# Substitutions in a minibinder against a Chryseobacterium head decoration protein

The target was a head decoration protein from Chryseobacterium, or possibly one domain of it.

Target sequence: MSKLGLKKTVVAGDKIIFAHVLETALGGFVLDTTGLTVGDKLLAGTAFSYDEATRMAKPDQTNPKGLLYEDVVIDSATSVDIVLRGTVYANRIPALTDALKAKMPQIIFSLSK

Starting minibinder, the first reference: SRERILRRLRRALYEFFRINGGSPFEAERAYNKARALAIAVREAGNYRIVEALERRLRDRSLSREEREIIRIILIDIYEYLSQ

Structure prediction before any mutation:
């Protein structure tokens, strides 16, 4: 469990959902824990929005800007990286609907396993 | 001075990863996360971040490396707050 999000992204045992990462939101963001349970986990591939003025980011299926790069534990000091452009293994993200995918046209949703 | 403090944070993290066999890419990712935390404390007044980081230092399951990175971040935040 990575409390700072500094886990090994290519290590065995963790599922890799990004085939390619071409662009992330510059400068990173702090997780907005409003309405979230501290200690719970957010999974890589969760749809996110962020506010550049406050540098806060939150799960958002309505107006997403990108996808969470790696699993994080919900905490007041959790920072997140958000993938804006790249290729993902869509079958590894069960919550992705066609409607959600259509909101992120810079991401390629591969059906490869 | 603000830029100076952030540059020192970046250098400290790059040096930490260099000494511990990490890559420059890992250092840059750590710096981006640390910078986001420092800005949220300073610009948004989110002082719960400081409390959470200090609480993490008391977590016995935290690795030595994660613990040292948290110390680097906290030192940087304290310097911001002491200006």
């Amino acid at each position: 469990m990575s409390k700072l999000g500094l886990k090994k992204t290519v290590v065995a045992g963790d599922k890799i959902i990004f085939a390619h990462v071409l662009e992330t939101a510059l400068g990173g963001f702090v997780l907005d824990t409003t309405g979230l349970t501290v200690g719970d986990k957010l999974l890589a591939g969760t749809a996110f929005s962020y506010d550049e003025a406050t540098r806060m980011a939150k799960p958002d299926q309505t107006n997403p800007k990108g996808l969470l790069y790696e699993d994080v534990v919900i905490d007041s000091a959790t920072s997140v990286d958000i993938v804006l452009r790249g290729t993902v293994y869509a079958n590894r993200i069960p919550a992705l609907t066609d409607a959600l995918k259509a909101k992120m046209p810079q991401i390629i949703f591969s059906l490869s396993k | 001075s603000r830029e100076r403090i952030l540059r020192r944070l970046r250098r400290a993290l790059y040096e930490f990863f260099r000494i511990n066999g990490g890559s420059p890419f890992e250092a840059e990712r750590a710096y981006n996360k640390a910078r986001a935390l420092a800005i949220a404390v300073r610009e948004a007044g989110n002082y719960r971040i400081v409390e959470a980081l200090e609480r993490r230092l008391r977590d016995r399951s935290l690795s030595r490396e994660e613990r040292e990175i948290i110390r680097i971040i906290l030192i940087d935040i304290y310097e911001y707050l002491s200006q």

The structures and binding effects described here may be plausible, but all were predicted and none was measured.

## Arg35Lys, Leu37Met and Leu53Ala

With Arg35Lys, Leu37Met and Leu53Ala in the binder, the modelled interface deteriorated. In the reference, binder Leu37 on helix 2 lay against target Val30 and Ala77, and binder Leu53 on helix 3 also met Ala77. Binder Arg35 sat near the like charge of target Arg55, a repulsion lysine would not remove. Shortening Leu53 may have thinned the hydrophobic packing, but the mutant could not be placed reliably, leaving the cause open.

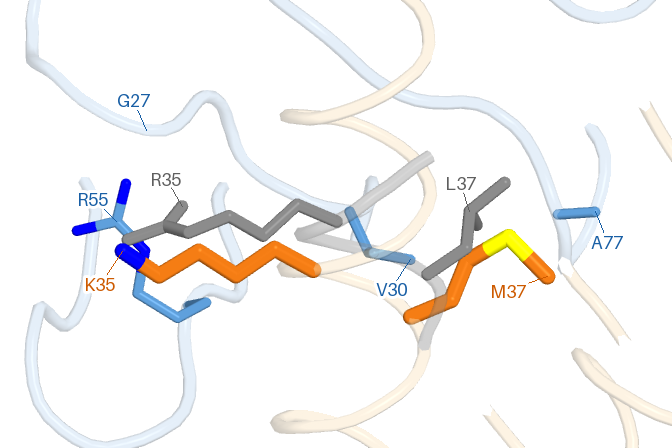
Leu37Met and Arg35Lys, with old side chains in gray, new ones in orange, and target Gly27, Val30, Arg55 and Ala77 in blue. In every panel, a dashed line is a polar contact in that particular model; some don't hold up in repeat predictions, and the text doesn't count them.

## Asn46Leu

The binder loop substitution Asn46Leu made the modelled interface deteriorate. The asparagine had only grazed target Met56. Leucine might suit such a nonpolar neighbour, but no dependable binding arrangement emerged. Asparagine adopts backbone conformations that leucine disfavors, so the cost may have lain in the shape of the loop.

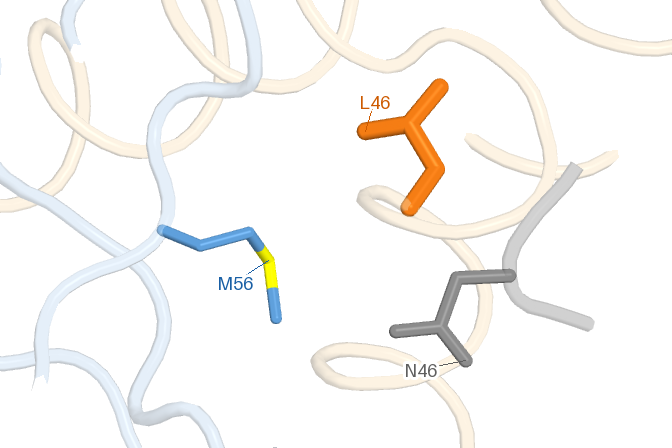
Asn46Leu near target Met56, with the mutant overlaid on the reference pose.

## Lys33Tyr, Leu37Arg and Ile49Arg

The modelled interface deteriorated when Lys33Tyr, Leu37Arg and Ile49Arg were combined. Binder Lys33 on helix 2 had formed a salt bridge with target Glu70, touched Leu6 and Ser79, and hydrogen-bonded to the Ser79 backbone. Binder Leu37 and Ile49 had both rested on target Ala77, with Leu37 also reaching Val30. The mutant's placement was uncertain, plausibly because it lost a paired charge and put new charges on a nonpolar patch.

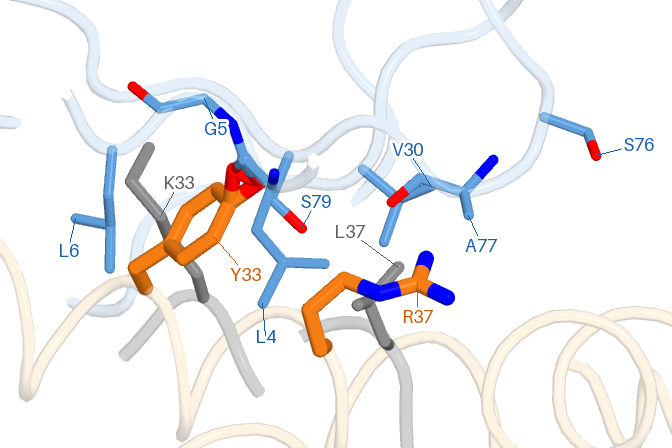
Lys33Tyr and Leu37Arg among target residues including Leu6, Val30, Ala77 and Ser79.

## Ala30Leu, Ala40Met and Arg56Asn

Ala30Leu, Ala40Met and Arg56Asn together caused the modelled interface to deteriorate. On binder helix 2, Ala30 had contacted target Leu6 and Ala40 had brushed target Val30. On helix 3, Arg56 had paired with target Asp75 and lain against Ala77. Crowding at the former alanines or loss of the salt bridge could have been responsible, but there was no trustworthy complex to inspect.

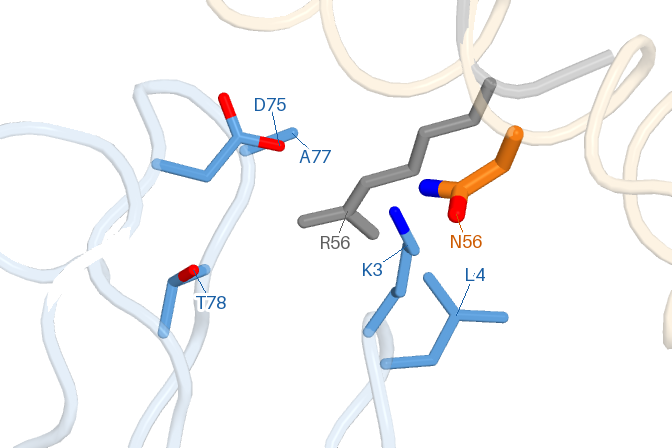
Arg56Asn overlaid on the reference pose, with target Lys3, Leu4, Asp75, Ala77 and Thr78.

## Glu43Ile

Glu43Ile, on binder helix 2, improved the modelled interface greatly. The glutamate had made no steady contact, whereas isoleucine packed against target Thr54. Threonine's methyl group offers a small nonpolar surface, which probably suited a branched hydrocarbon better than a carboxylate that is costly to remove from water.

Elsewhere, target Leu6 gained binder Phe16 as a partner and lost binder Ala30 and Lys33. Lys33 gained a backbone hydrogen bond to target Ser79 and contact with Val80, while binder Arg29 lost its salt bridge to target Glu70. This mutant became the reference.

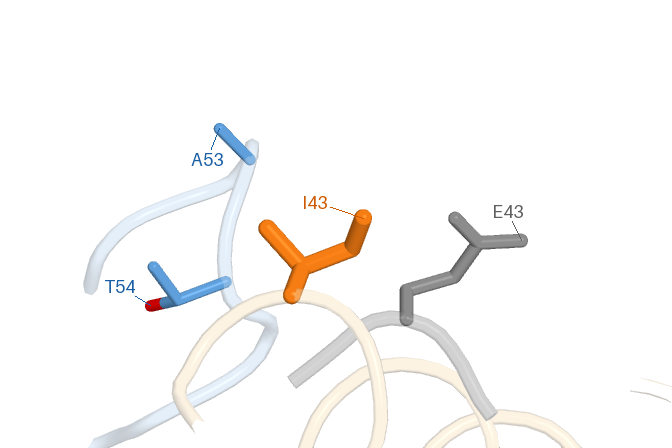
Glu43Ile beside target Ala53 and Thr54.

## Gly21Asp, Arg48Ser and Ile49Asn

The mutant carrying Gly21Asp, Arg48Ser and Ile49Asn showed a large deterioration of the modelled interface. On binder helix 3, Ile49 had packed against target Val30, and Arg48 had lightly touched target Thr33 and Ser76. Neither replacement kept a steady contact, and loop position 21 had none before or after.

The binder shifted, restoring the salt bridge from its Arg29 to target Glu70 but separating its Lys33 from target Ser79, among other changes. Putting a polar amide where isoleucine had covered Val30 was a likely contributor, though it was not tested alone.

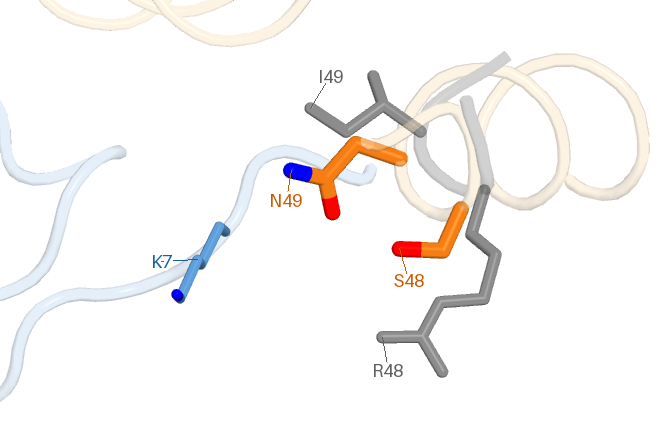
Ile49Asn and Arg48Ser with target Lys7, the old binder superimposed on the new pose.

## Phe17Gly and Ile43Thr

Pairing Phe17Gly with Ile43Thr made the modelled interface deteriorate sharply. Binder Phe17 on helix 1 had covered target Leu6, and binder Ile43 had covered target Thr54. The mutant had no well-defined position on the target. Both substitutions removed nonpolar surface, and glycine may also have loosened the helix, so either could have mattered.

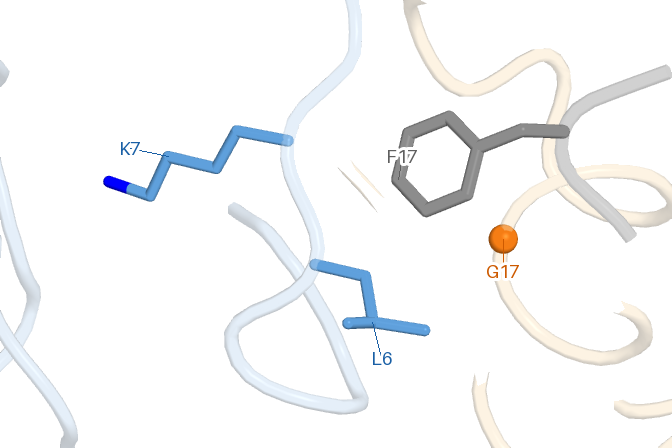
Phe17Gly placed on the reference pose, near target Leu6 and Lys7.

## Leu37Met and Arg48Lys

The modelled interface improved with Leu37Met and Arg48Lys. Binder Met37 kept leucine's contacts with target Val30 and Ala77, and binder Lys48 only skimmed target Ser76. New packing appeared between binder Ile39 and target Thr54, and from binder Ala40 and Asn46 to target Met56. In exchange, binder Arg29 left target Tyr69, and binder Lys33 lost its salt bridge to target Glu70 and backbone hydrogen bond to Ser79.

Flexible methionine may have let helix 2 settle differently, although the two substitutions were not separated. Its earlier appearance in a poorer mutant suggested that the surrounding sequence mattered. Both substitutions were carried into the new reference.

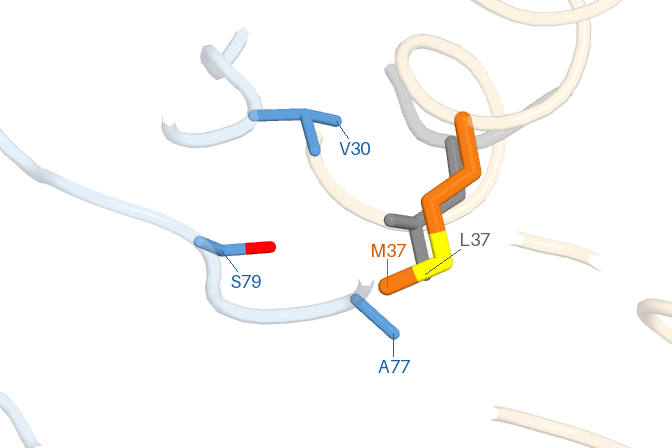
Leu37Met with target Val30, Ala77 and Ser79.

## Ala30Val, Ala40Ile and Leu62Asp

After Ala30Val, Ala40Ile and Leu62Asp, the modelled interface deteriorated severely. Binder Ala40 had sat against target Met56, close enough to share a backbone-to-backbone hydrogen bond with Thr54. Binder Ala30 had just reached target Leu6, and the binder's loop residue Leu62 had leaned on target Lys3. No reliable complex was obtained. Bulky isoleucine could have obstructed the close backbone approach, but the other substitutions remained possible causes.

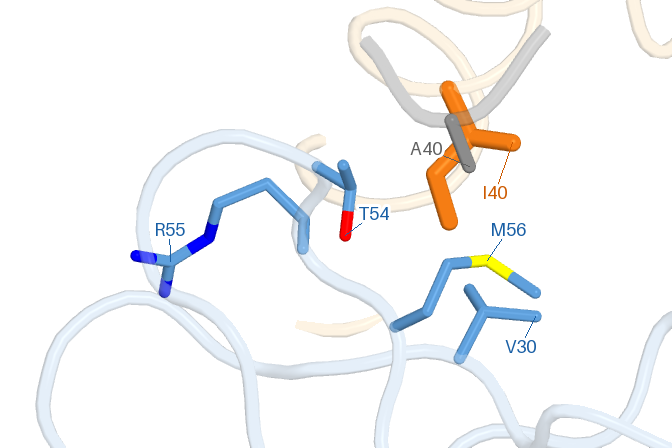
Ala40Ile with target Val30, Thr54, Arg55 and Met56.

## Arg56Pro and Ile73Leu

Arg56Pro with Ile73Leu brought a large deterioration in the modelled interface. Binder Arg56 had formed a salt bridge with target Asp75, and had both touched target Lys3 and hydrogen-bonded to its backbone. Binder Ile73 on helix 4 had met target Leu4. The mutant's contacts could not be assigned. Proline seemed the likelier cause, since it lacks arginine's charge and reach and tends to break helices.

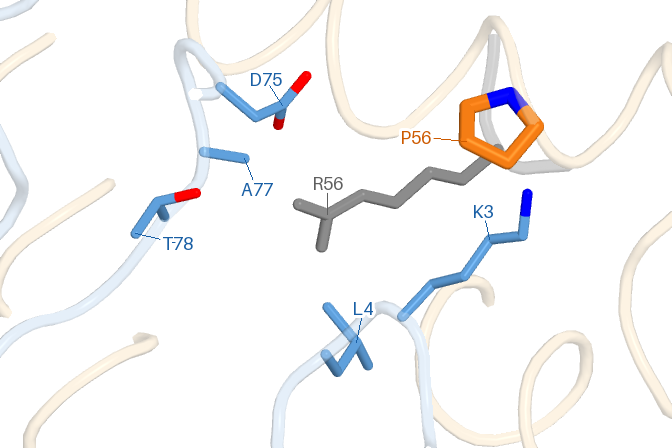
Arg56Pro overlaid on the reference pose, near target Lys3, Leu4, Asp75, Ala77 and Thr78.

## Leu62Tyr

Leu62Tyr left the modelled interface essentially unchanged. Tyrosine in this binder loop rested on target Lys3, as leucine had. Target Leu4 gained binder Phe16 and lost binder Ile70, while binder Arg56 let go of target Lys3. Either large side chain apparently served against the lysine's hydrocarbon stem, and the reference was kept.

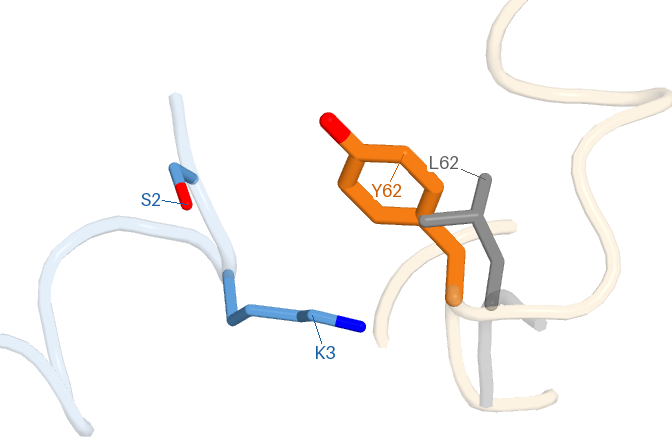
Leu62Tyr beside target Ser2 and Lys3.

## Glu65Val

With Glu65Val on binder helix 4, the modelled interface stayed about the same. Neither side chain made a lasting contact with the target, which probably explained why removing the charge mattered so little. The substitution was not retained.

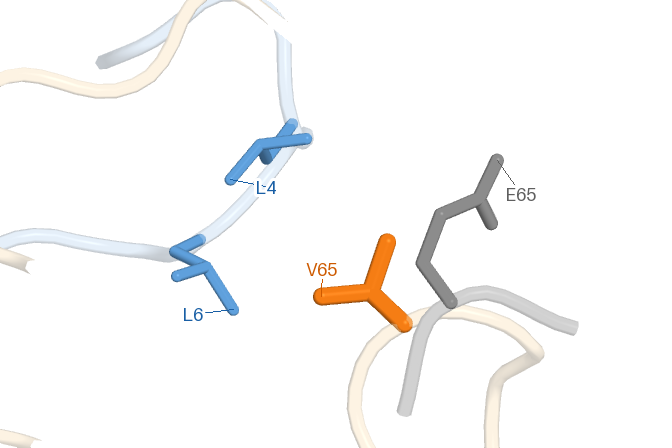
Glu65Val with target Leu4 and Leu6.

## Arg29Lys, Ala36Gly and Ala52Ile

The modelled interface deteriorated greatly under Arg29Lys, Ala36Gly and Ala52Ile. Binder Arg29 had paired with target Asp81, binder Ala36 had nestled against target Gly28 and Arg55, and binder Ala52 had touched target Ser76. The mutant found no convincing placement. Each substitution had a possible cost: lysine has a shorter reach, glycine removes packing and weakens helices, and isoleucine needs more room than alanine.

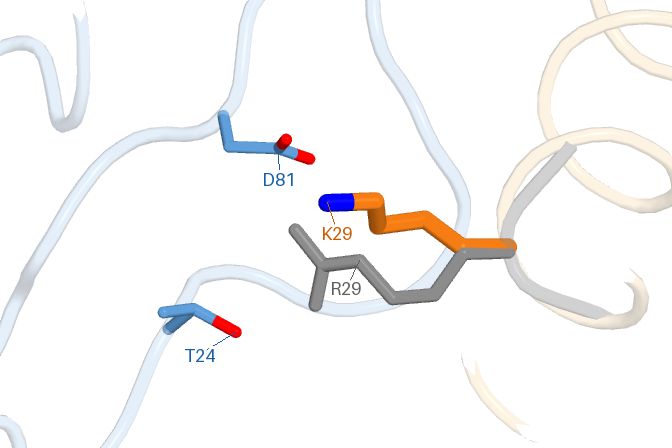
Arg29Lys superimposed on the reference pose, with target Thr24 and Asp81.

## Ala12Glu, Ala52Ser and Leu62Tyr

Combining Ala12Glu, Ala52Ser and Leu62Tyr improved the modelled interface. On binder helix 3, position 52 traded packing against target Ser76 for a hydrogen bond to target Asp75. The pose shifted, so binder Tyr62 only grazed target Leu6 where leucine had met Lys3, and binder Arg56 also lost its Lys3 contacts. Position 12 on helix 1 had no steady target contact in either form.

A small hydroxyl suits a nearby carboxylate, and Leu62Tyr alone had been neutral, so serine was the most plausible contributor. An indirect or combined effect could not be excluded. All three substitutions entered the reference.

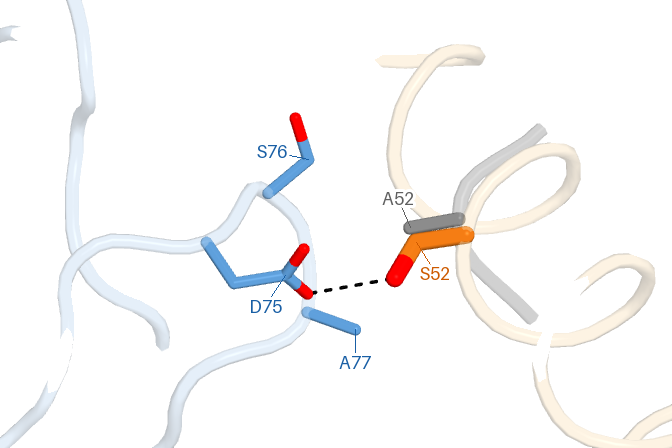
Ala52Ser with target Asp75, Ser76 and Ala77.

## Leu9Phe, Leu57Ala and Asp76Phe

Leu9Phe, Leu57Ala and Asp76Phe made no appreciable difference to the modelled interface. These positions, on binder helices 1, 3 and 4, had no steady target contacts before or after. The added aromatic rings apparently found nothing on the target to cover, and the reference stood.

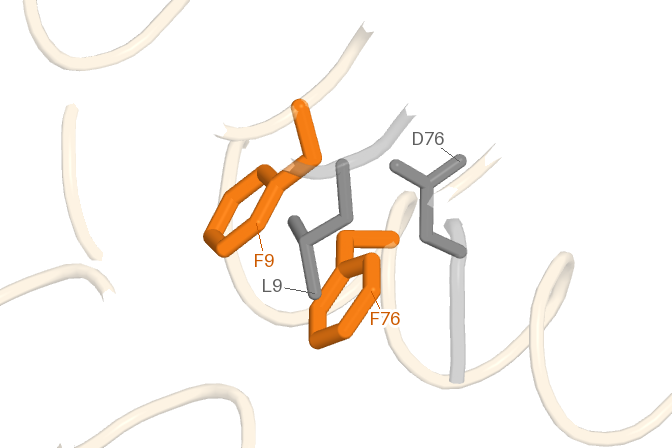
Leu9Phe and Asp76Phe, with no target residue near enough to draw.

## Ser52Leu

Ser52Leu on its own made the modelled interface deteriorate sharply. Binder Ser52 had hydrogen-bonded to target Asp75, which a leucine side chain cannot do, and the mutant's position was unresolved. Alanine had been tolerated without that bond, so nonpolar bulk probably added to the damage. The earlier mutant containing Ala52Ile was consistent with this reading.

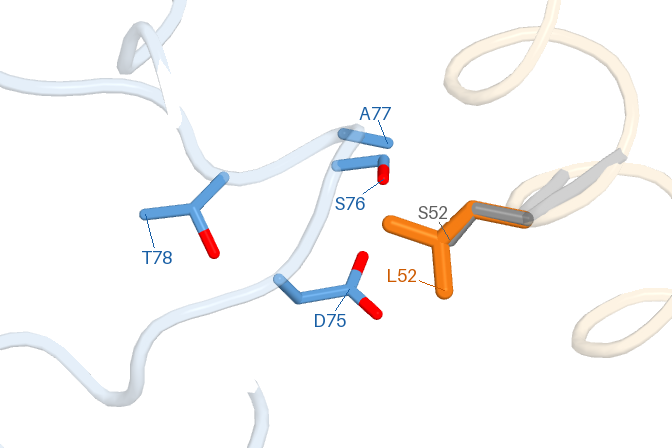
Ser52Leu laid over the reference pose, with target Asp75, Ser76, Ala77 and Thr78.

## Ile43Pro

The modelled interface deteriorated with Ile43Pro. Proline did not keep isoleucine's contact with target Thr54, and neighbouring binder Ala44 lost that contact too, perhaps through distortion of helix 2. In the shifted pose, binder Glu26 paired with target Lys7, and binder Arg29 reached target Leu6 and the Gly5 backbone. These gains evidently did not compensate, and the substitution was dropped.

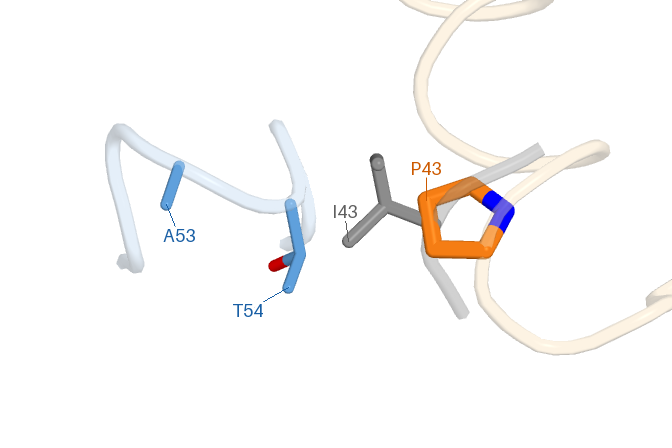
Ile43Pro beside target Ala53 and Thr54.

## The final design

The best design carried Ala12Glu, Leu37Met, Glu43Ile, Arg48Lys, Ala52Ser and Leu62Tyr. Its modelled interface was confidently placed and greatly improved over the start.

Final sequence: SRERILRRLRRELYEFFRINGGSPFEAERAYNKARAMAIAVRIAGNYKIVESLERRLRDRSYSREEREIIRIILIDIYEYLSQ

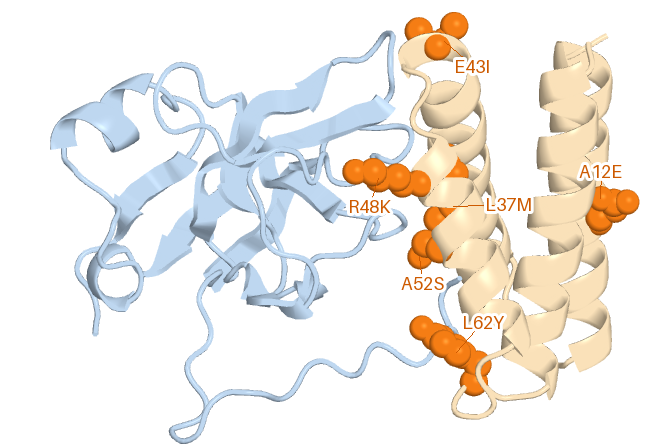
The whole final complex, with the target in pale blue, the binder in pale orange and side chains that differ from the start as orange spheres.

## What the predictions favored

The predictions favored a largely nonpolar face on binder helix 2. Ile39, Ile43 and Ala44 gathered around target Thr54, and Glu43Ile was the only substitution shown to help by itself. Alanines at binder positions 36 and 40 appeared to allow a close approach, including the backbone hydrogen bond from Ala40 to target Thr54. Binder Met37, Ile49 and Leu53 supplied hydrophobic cover for target Val30 and Ala77.

Around this core, the favored side chains matched the target's acids: a small hydrogen-bond donor at binder position 52 and arginine at 56 for target Asp75, and arginine at 29 for target Asp81. Binder position 62 accepted leucine or tyrosine, and the substitutions tried at 9, 57, 65 and 76 made little difference.

The clearest things to avoid in the binder were leucine at 52 or 46 and proline at 43. Combined mutants also argued, less directly, against charged or polar residues at 37 and 49, bulk at 30 and 40, glycine at 17 and 36, and the loss of Arg56.